Researcher: The target is a DUF6968 domain-containing protein from Pseudoalteromonas. Its sequence is: MNELAPISNIFSTLIASREFELFNCTGTEKVTVEIGTPVNDVETVSGYDWRCPIKIIIGSKIINDRACGVDSFQALSIAMNQLIKLRLETIAQEKEATIRLYSEEYDFEL

The starting nanobody, numbered sequentially rather than by an antibody scheme, is: EVQLVESGGGLVQAGGSLRLSCVASGITYKPDYMAWYRQPPGNERDWVATIHFDKTAYADSVKGRFTVSRDNAKNTLYLQMNSLEPEDTATYYCWDRYLGIWGQGTLVTVSS

Here is the predicted structure of the unmutated complex.
Amino acid sequence: MNELAPISNIFSTLIASREFELFNCTGTEKVTVEIGTPVNDVETVSGYDWRCPIKIIIGSKIINDRACGVDSFQALSIAMNQLIKLRLETIAQEKEATIRLYSEEYDFEL
Amino acid sequence: EVQLVESGGGLVQAGGSLRLSCVASGITYKPDYMAWYRQPPGNERDWVATIHFDKTAYADSVKGRFTVSRDNAKNTLYLQMNSLEPEDTATYYCWDRYLGIWGQGTLVTVSS
């Protein structure tokens, strides 16, 4: 039995957006995160799971990613509560930056 | 905070057995969809086995020799590897499908 099909990162219809700032000694850079409608196209051994696509936009760079779940609710919840945090923290660490929301330091632990 | 940590790799003679473990921490969901991959020296990362709830699937090269299982009480994924062959030499990675995250890997070396 072969490996299952790769999981798509293709963005769907936009449902939510939030603009963050990355702040470091060189200044401030805008980062936009978009959440798309969950899509039921993640092949499994016994059917299909859901993915919730996200898009992270930093200047001219676009990063497409996704969370998965057994239903659309779980996929959306994991995207909102874990995936975005994980990806933004990685980007901020690479840029030696802190994450700000509305010009104030943002902590995902709210 | 969110991480997968593999353990149990090492040096083993052909025909031997090893059990790998992967502990998931920092996730807010039950890790019901996980997999093992392996990367042989100088090669690409290959799929080995998948577990989704109580369903399992295996690569043809390991079918009948490897068994994936999960201990929900310990939030731990296992890979029981029997009848090991030199071709099984690789770094073995645990993968969580829901967040698309990887562990750092555990090296398995099978000597002839």

What is the site like?

Modeller: Every structure and binding effect here is computed, not measured. The target offers a helical face around I78, Q82 and L83, a strand from D65 to G69, a loop from V42 to D49, and its N-terminus. The binder's CDR1 and CDR3 meet the helix, CDR3 also meets the strand, CDR2 faces the loop, and the framework covers the N-terminus.

Researcher: With that nanobody as the template, what do T28P and Y58E do?

Modeller: Predicted affinity falls. In CDR1, T28 hydrogen-bonds to target Q82 through both backbone and side chain. Proline, with neither an amide hydrogen nor a hydroxyl, only rests against it, and binder G26 loses its bond to Q82 too. CDR2 position 58 just grazes target M1 either way, so proline is the likelier cause.

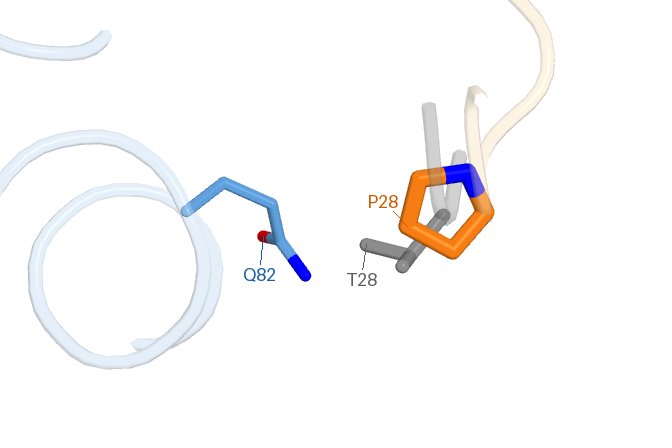
T28P beside target Q82, with the old side chain gray, the new one orange and the target blue. Dashes in these pictures mark polar contacts in a single prediction; the description keeps to bonds found in a majority of the models.

Researcher: What about H52Y with Y98Q?

Modeller: Predicted affinity rises, and this variant becomes the template. In CDR2, tyrosine keeps histidine's contact with target T44 and hydrogen bond to D49. In CDR3, glutamine keeps the backbone pairing with target C68 but leaves G69. Binder Y29 gains contact with target Q82, and binder R97 with target V42, though other contacts lapse. Neither edit can be credited alone.

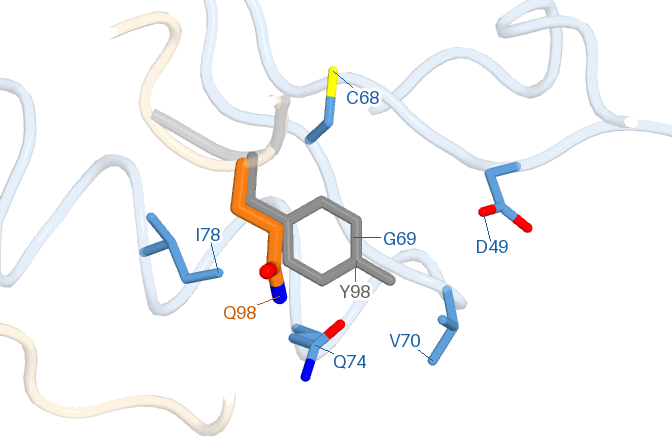
Y98Q near target C68, G69 and I78.

Researcher: And G26F with L99D?

Modeller: Computed binding goes down sharply, with no reliable placement of the binder. G26 in CDR1 offered its backbone to target Q82, while L99 in CDR3 lay against target I78, Q82 and L83. A charge on that largely hydrophobic patch is probably costly, though replacing flexible glycine could also matter.

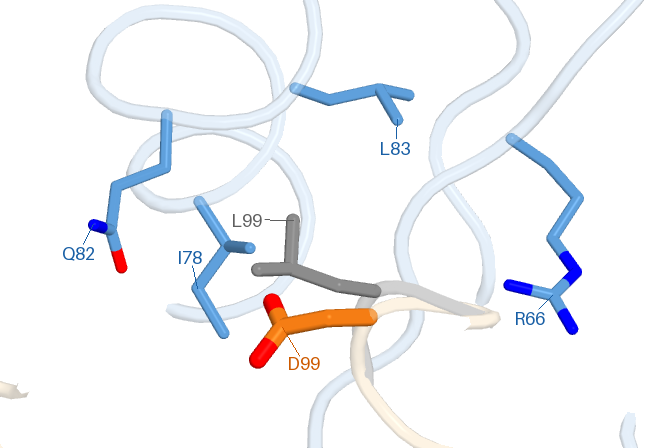
L99D overlaid on the template's pose, near target I78, Q82 and L83.

Researcher: How does Y29L with Y52F fare?

Modeller: The pair is expected to hurt badly, and no dependable complex emerges. Leucine replaces a CDR1 ring resting on target I78 and Q82, while phenylalanine lacks the hydroxyl for bonding to target D49. Either loss could contribute.

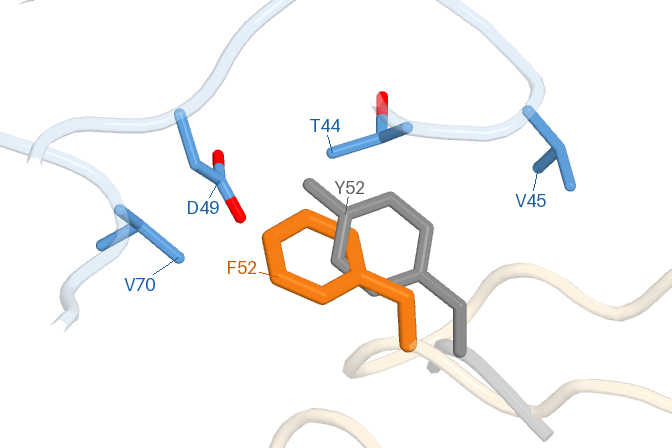
Y52F near target T44, V45 and D49.

Researcher: And Y29L with Y52A?

Modeller: Predicted affinity again falls steeply, leaving the pose uncertain. Alanine removes the ring that met target T44 as well as the hydroxyl. Both variants share Y29L, which makes it suspect, but both also disturb position 52.

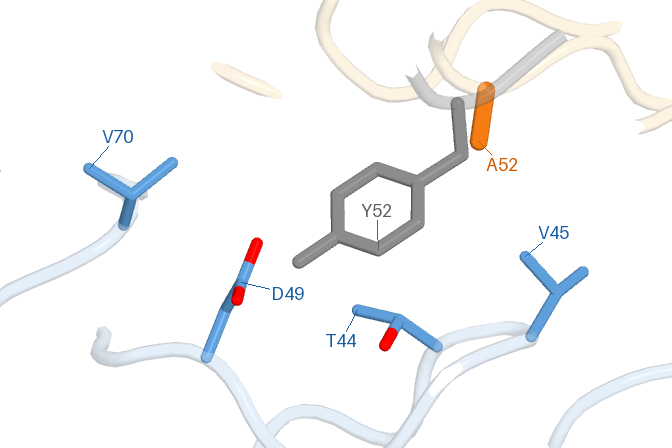
Y52A near target T44, V45 and D49.

Researcher: What does R97E do alone?

Modeller: Computed binding goes down. In the template, this CDR3 arginine forms a salt bridge with target D49 and lies along I7, V42 and C68. Glutamate retains only the I7 contact and a backbone bond to target R66. An acid probably suits the neighbourhood of D49 poorly.

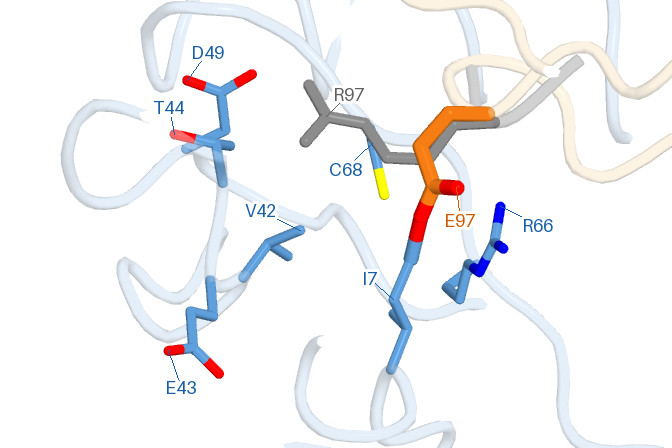
R97E among target I7, V42, D49 and C68.

Researcher: What about L99W with G100W?

Modeller: Predicted affinity falls a long way, and the binder has no trustworthy pose. L99 fitted against the target helix, while its CDR3 neighbour G100 only brushed target R66 and R87. Adjacent tryptophans may be too bulky or may reshape the loop.

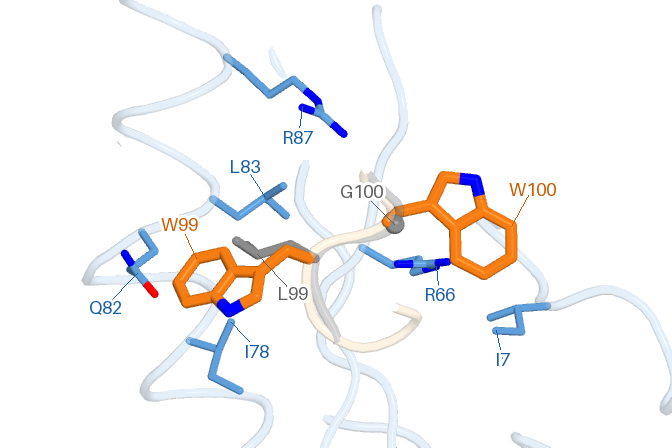
L99W and G100W overlaid on the template's pose, near target R66, I78, L83 and R87.

Researcher: And T28Q with G100D?

Modeller: These edits are expected to help, and both enter the template. Q28 keeps the backbone bond and contact with target Q82, though threonine's side-chain bond goes. D100 now lies against target R66, whose positive charge may offset the nearby acid, target D65. Their separate contributions are unresolved.

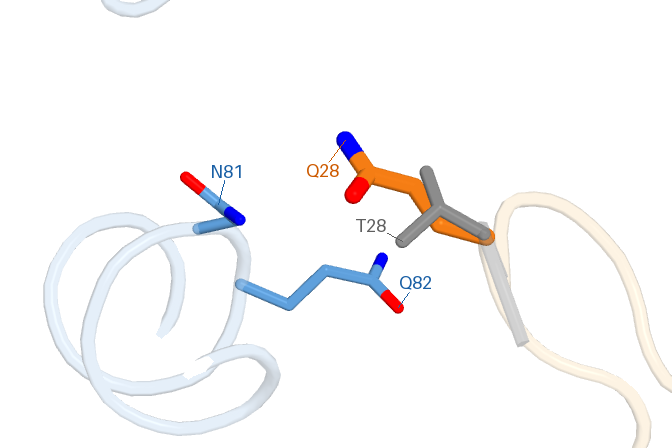
T28Q beside target N81 and Q82.

Researcher: What does Y58I change?

Modeller: Predicted affinity holds about level, so the template keeps Y58. Either side chain only skims target M1, suggesting that this position contributes little.

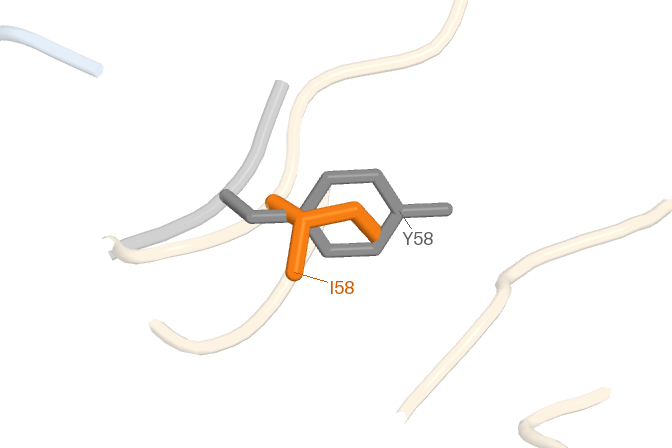
Y58I, with no target residue close enough to draw.

Researcher: How about Q28I with Q98F?

Modeller: Computed binding goes down. I28 preserves the contacts with target Q82. F98 adds contact with target G69 and V70 and a backbone bond to R66, but binder D32 loses target V70, and binder R97 stops resting on target V42 and D49. The ring may displace its neighbours, though the contacts do not settle which edit is responsible.

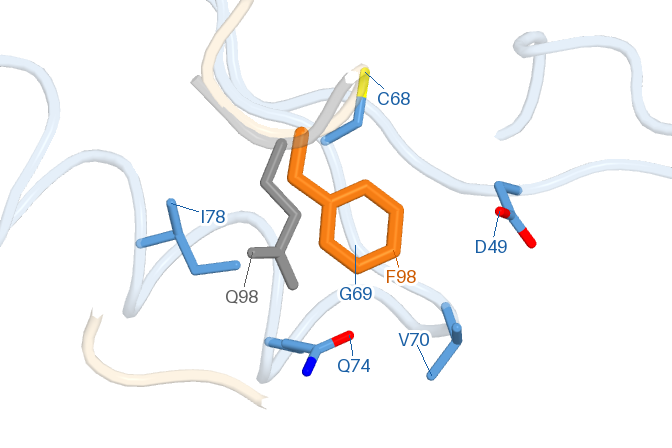
Q98F near target C68, G69, V70 and I78.

Researcher: What does R97E do on the present template?

Modeller: Here it is expected to hurt severely, with no credible pose. Glutamate again cannot supply the salt bridge to target D49. With D100 now in CDR3, another acid may be harder to accommodate.

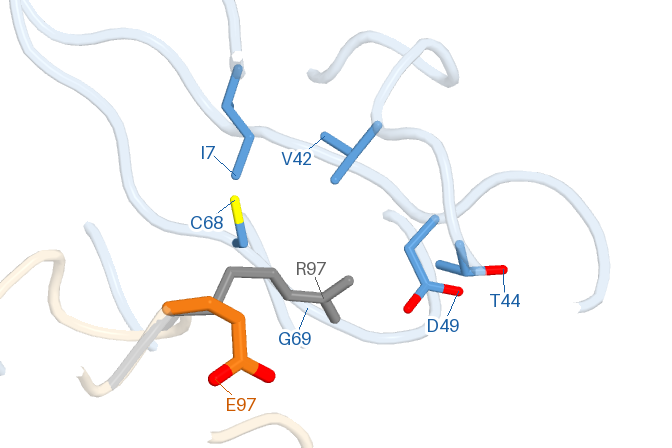
R97E overlaid on the template's pose, near target I7, V42 and D49.

Researcher: And Y52F by itself?

Modeller: Predicted affinity falls. Without the hydroxyl, the bond to target D49 disappears, and the ring leaves T44 and only grazes D49 and V70. Framework residues Y37 and W47 also lose contacts with target E3. The hydroxyl thus appears to help seat the binder.

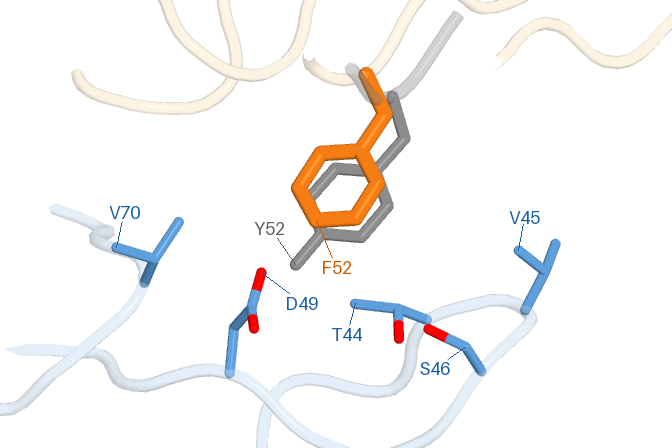
Y52F near target T44, D49 and V70.

Researcher: What happens with Y33D?

Modeller: Computed binding goes up, and the template takes the edit. CDR1 gives up tyrosine's contact with target L4 and places an acid near target D49, so the local contacts do not explain the gain. Elsewhere, binder Y29, Y37 and T50 gain contact with target Q82, E3 and V45 respectively, while binder R97 leaves target V42 and D49. The smaller side chain may let the binder settle differently.

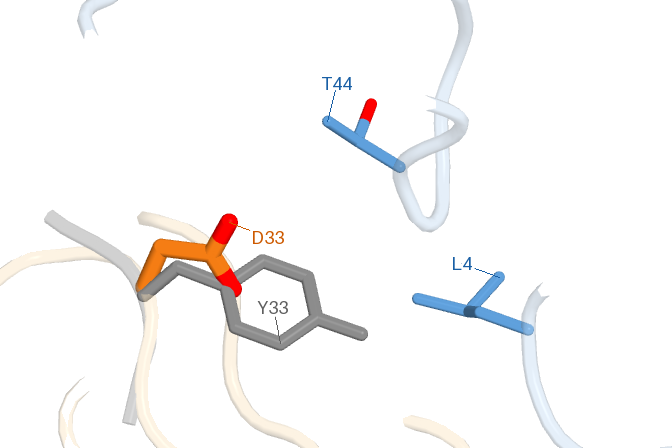
Y33D near target L4 and T44.

Researcher: And Q98S with I101V?

Modeller: This variant is expected to hurt. Serine keeps the hydrogen bonds to target C68 but no longer nestles against it, and binder D100 loses the salt bridge it makes to target R66 in the template. CDR3 position 101 is peripheral, near target L86, with either residue. Shortening Q98 is the likelier cause, though it is not isolated.

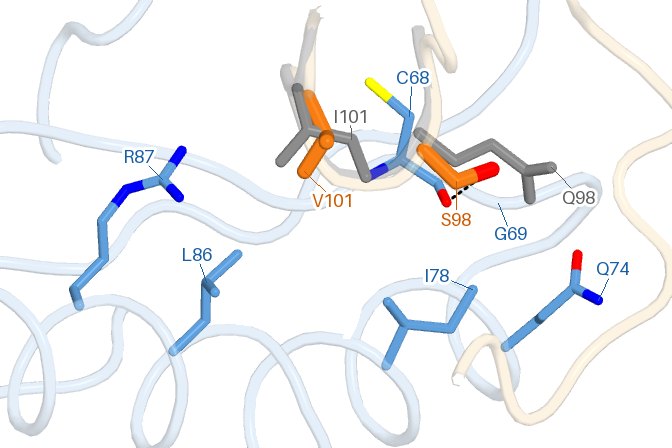
Q98S and I101V near target C68, I78, L86 and R87.

Researcher: What about R97H?

Modeller: Predicted affinity falls sharply. Histidine keeps the contact with target I7 and the backbone bond to R66, and even adds C68, but loses arginine's hydrogen bond to the target E43 backbone. Together with the glutamate variants, this suggests that reach and positive charge matter here.

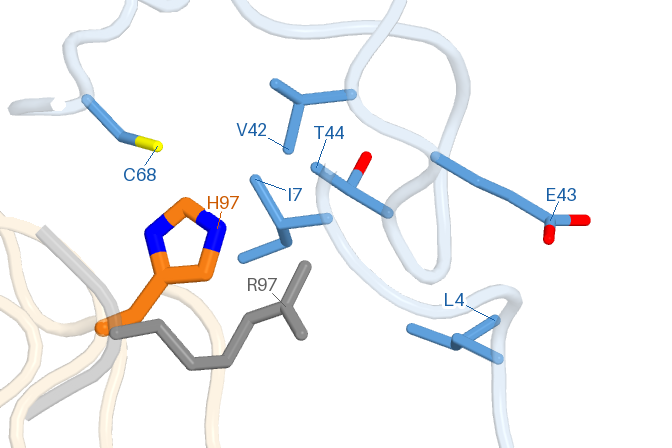
R97H near target I7, E43 and C68.

Researcher: How does D100W fare?

Modeller: Computed binding goes down steeply. Tryptophan lies against target I7 and R66, but gives up the salt bridge to R66 and the backbone bond to R87. Binder R97 and Q98 also lose hydrogen bonds to the target strand. The bulk seems to disrupt a polar network that extra surface cannot replace.

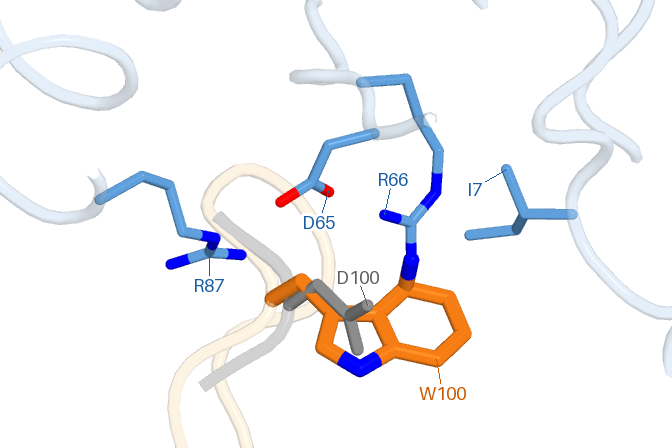
D100W near target I7, D65, R66 and R87.

Researcher: Which design comes out best overall?

Modeller: The template carrying T28Q, Y33D, H52Y, Y98Q and G100D, with a confidently modelled interface and predicted affinity far above the start. Its sequence is: EVQLVESGGGLVQAGGSLRLSCVASGIQYKPDDMAWYRQPPGNERDWVATIYFDKTAYADSVKGRFTVSRDNAKNTLYLQMNSLEPEDTATYYCWDRQLDIWGQGTLVTVSS

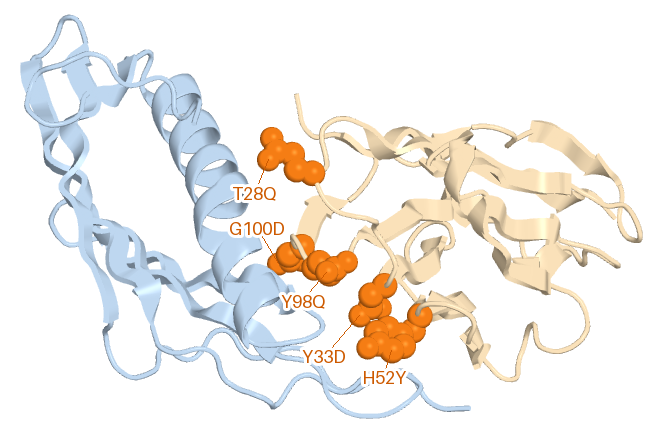
The final complex, with the target pale blue, the binder pale orange and the changed side chains as orange spheres.

Researcher: What does this target want from a binder?

Modeller: The predictions favor a CDR3 that pairs with the target strand while covering the helix. That means a long, positive arginine at 97, glutamine at 98 against target C68, leucine at 99 on target I78 and L83, and aspartate at 100 facing target R66. In CDR2, they favor tyrosine at 52, donating a hydrogen bond to target D49. In CDR1, they favor aspartate over tyrosine at 33, backbone bonds from 26 and 28 to target Q82, and probably a ring at 29. The preferences at 26, 28, 29, 98 and 99 rest on paired edits and are less certain.

They disfavor glutamate or histidine at 97, tryptophan at 100 and loss of the hydroxyl at 52, and probably also proline at 28 and an acid or great bulk at 99.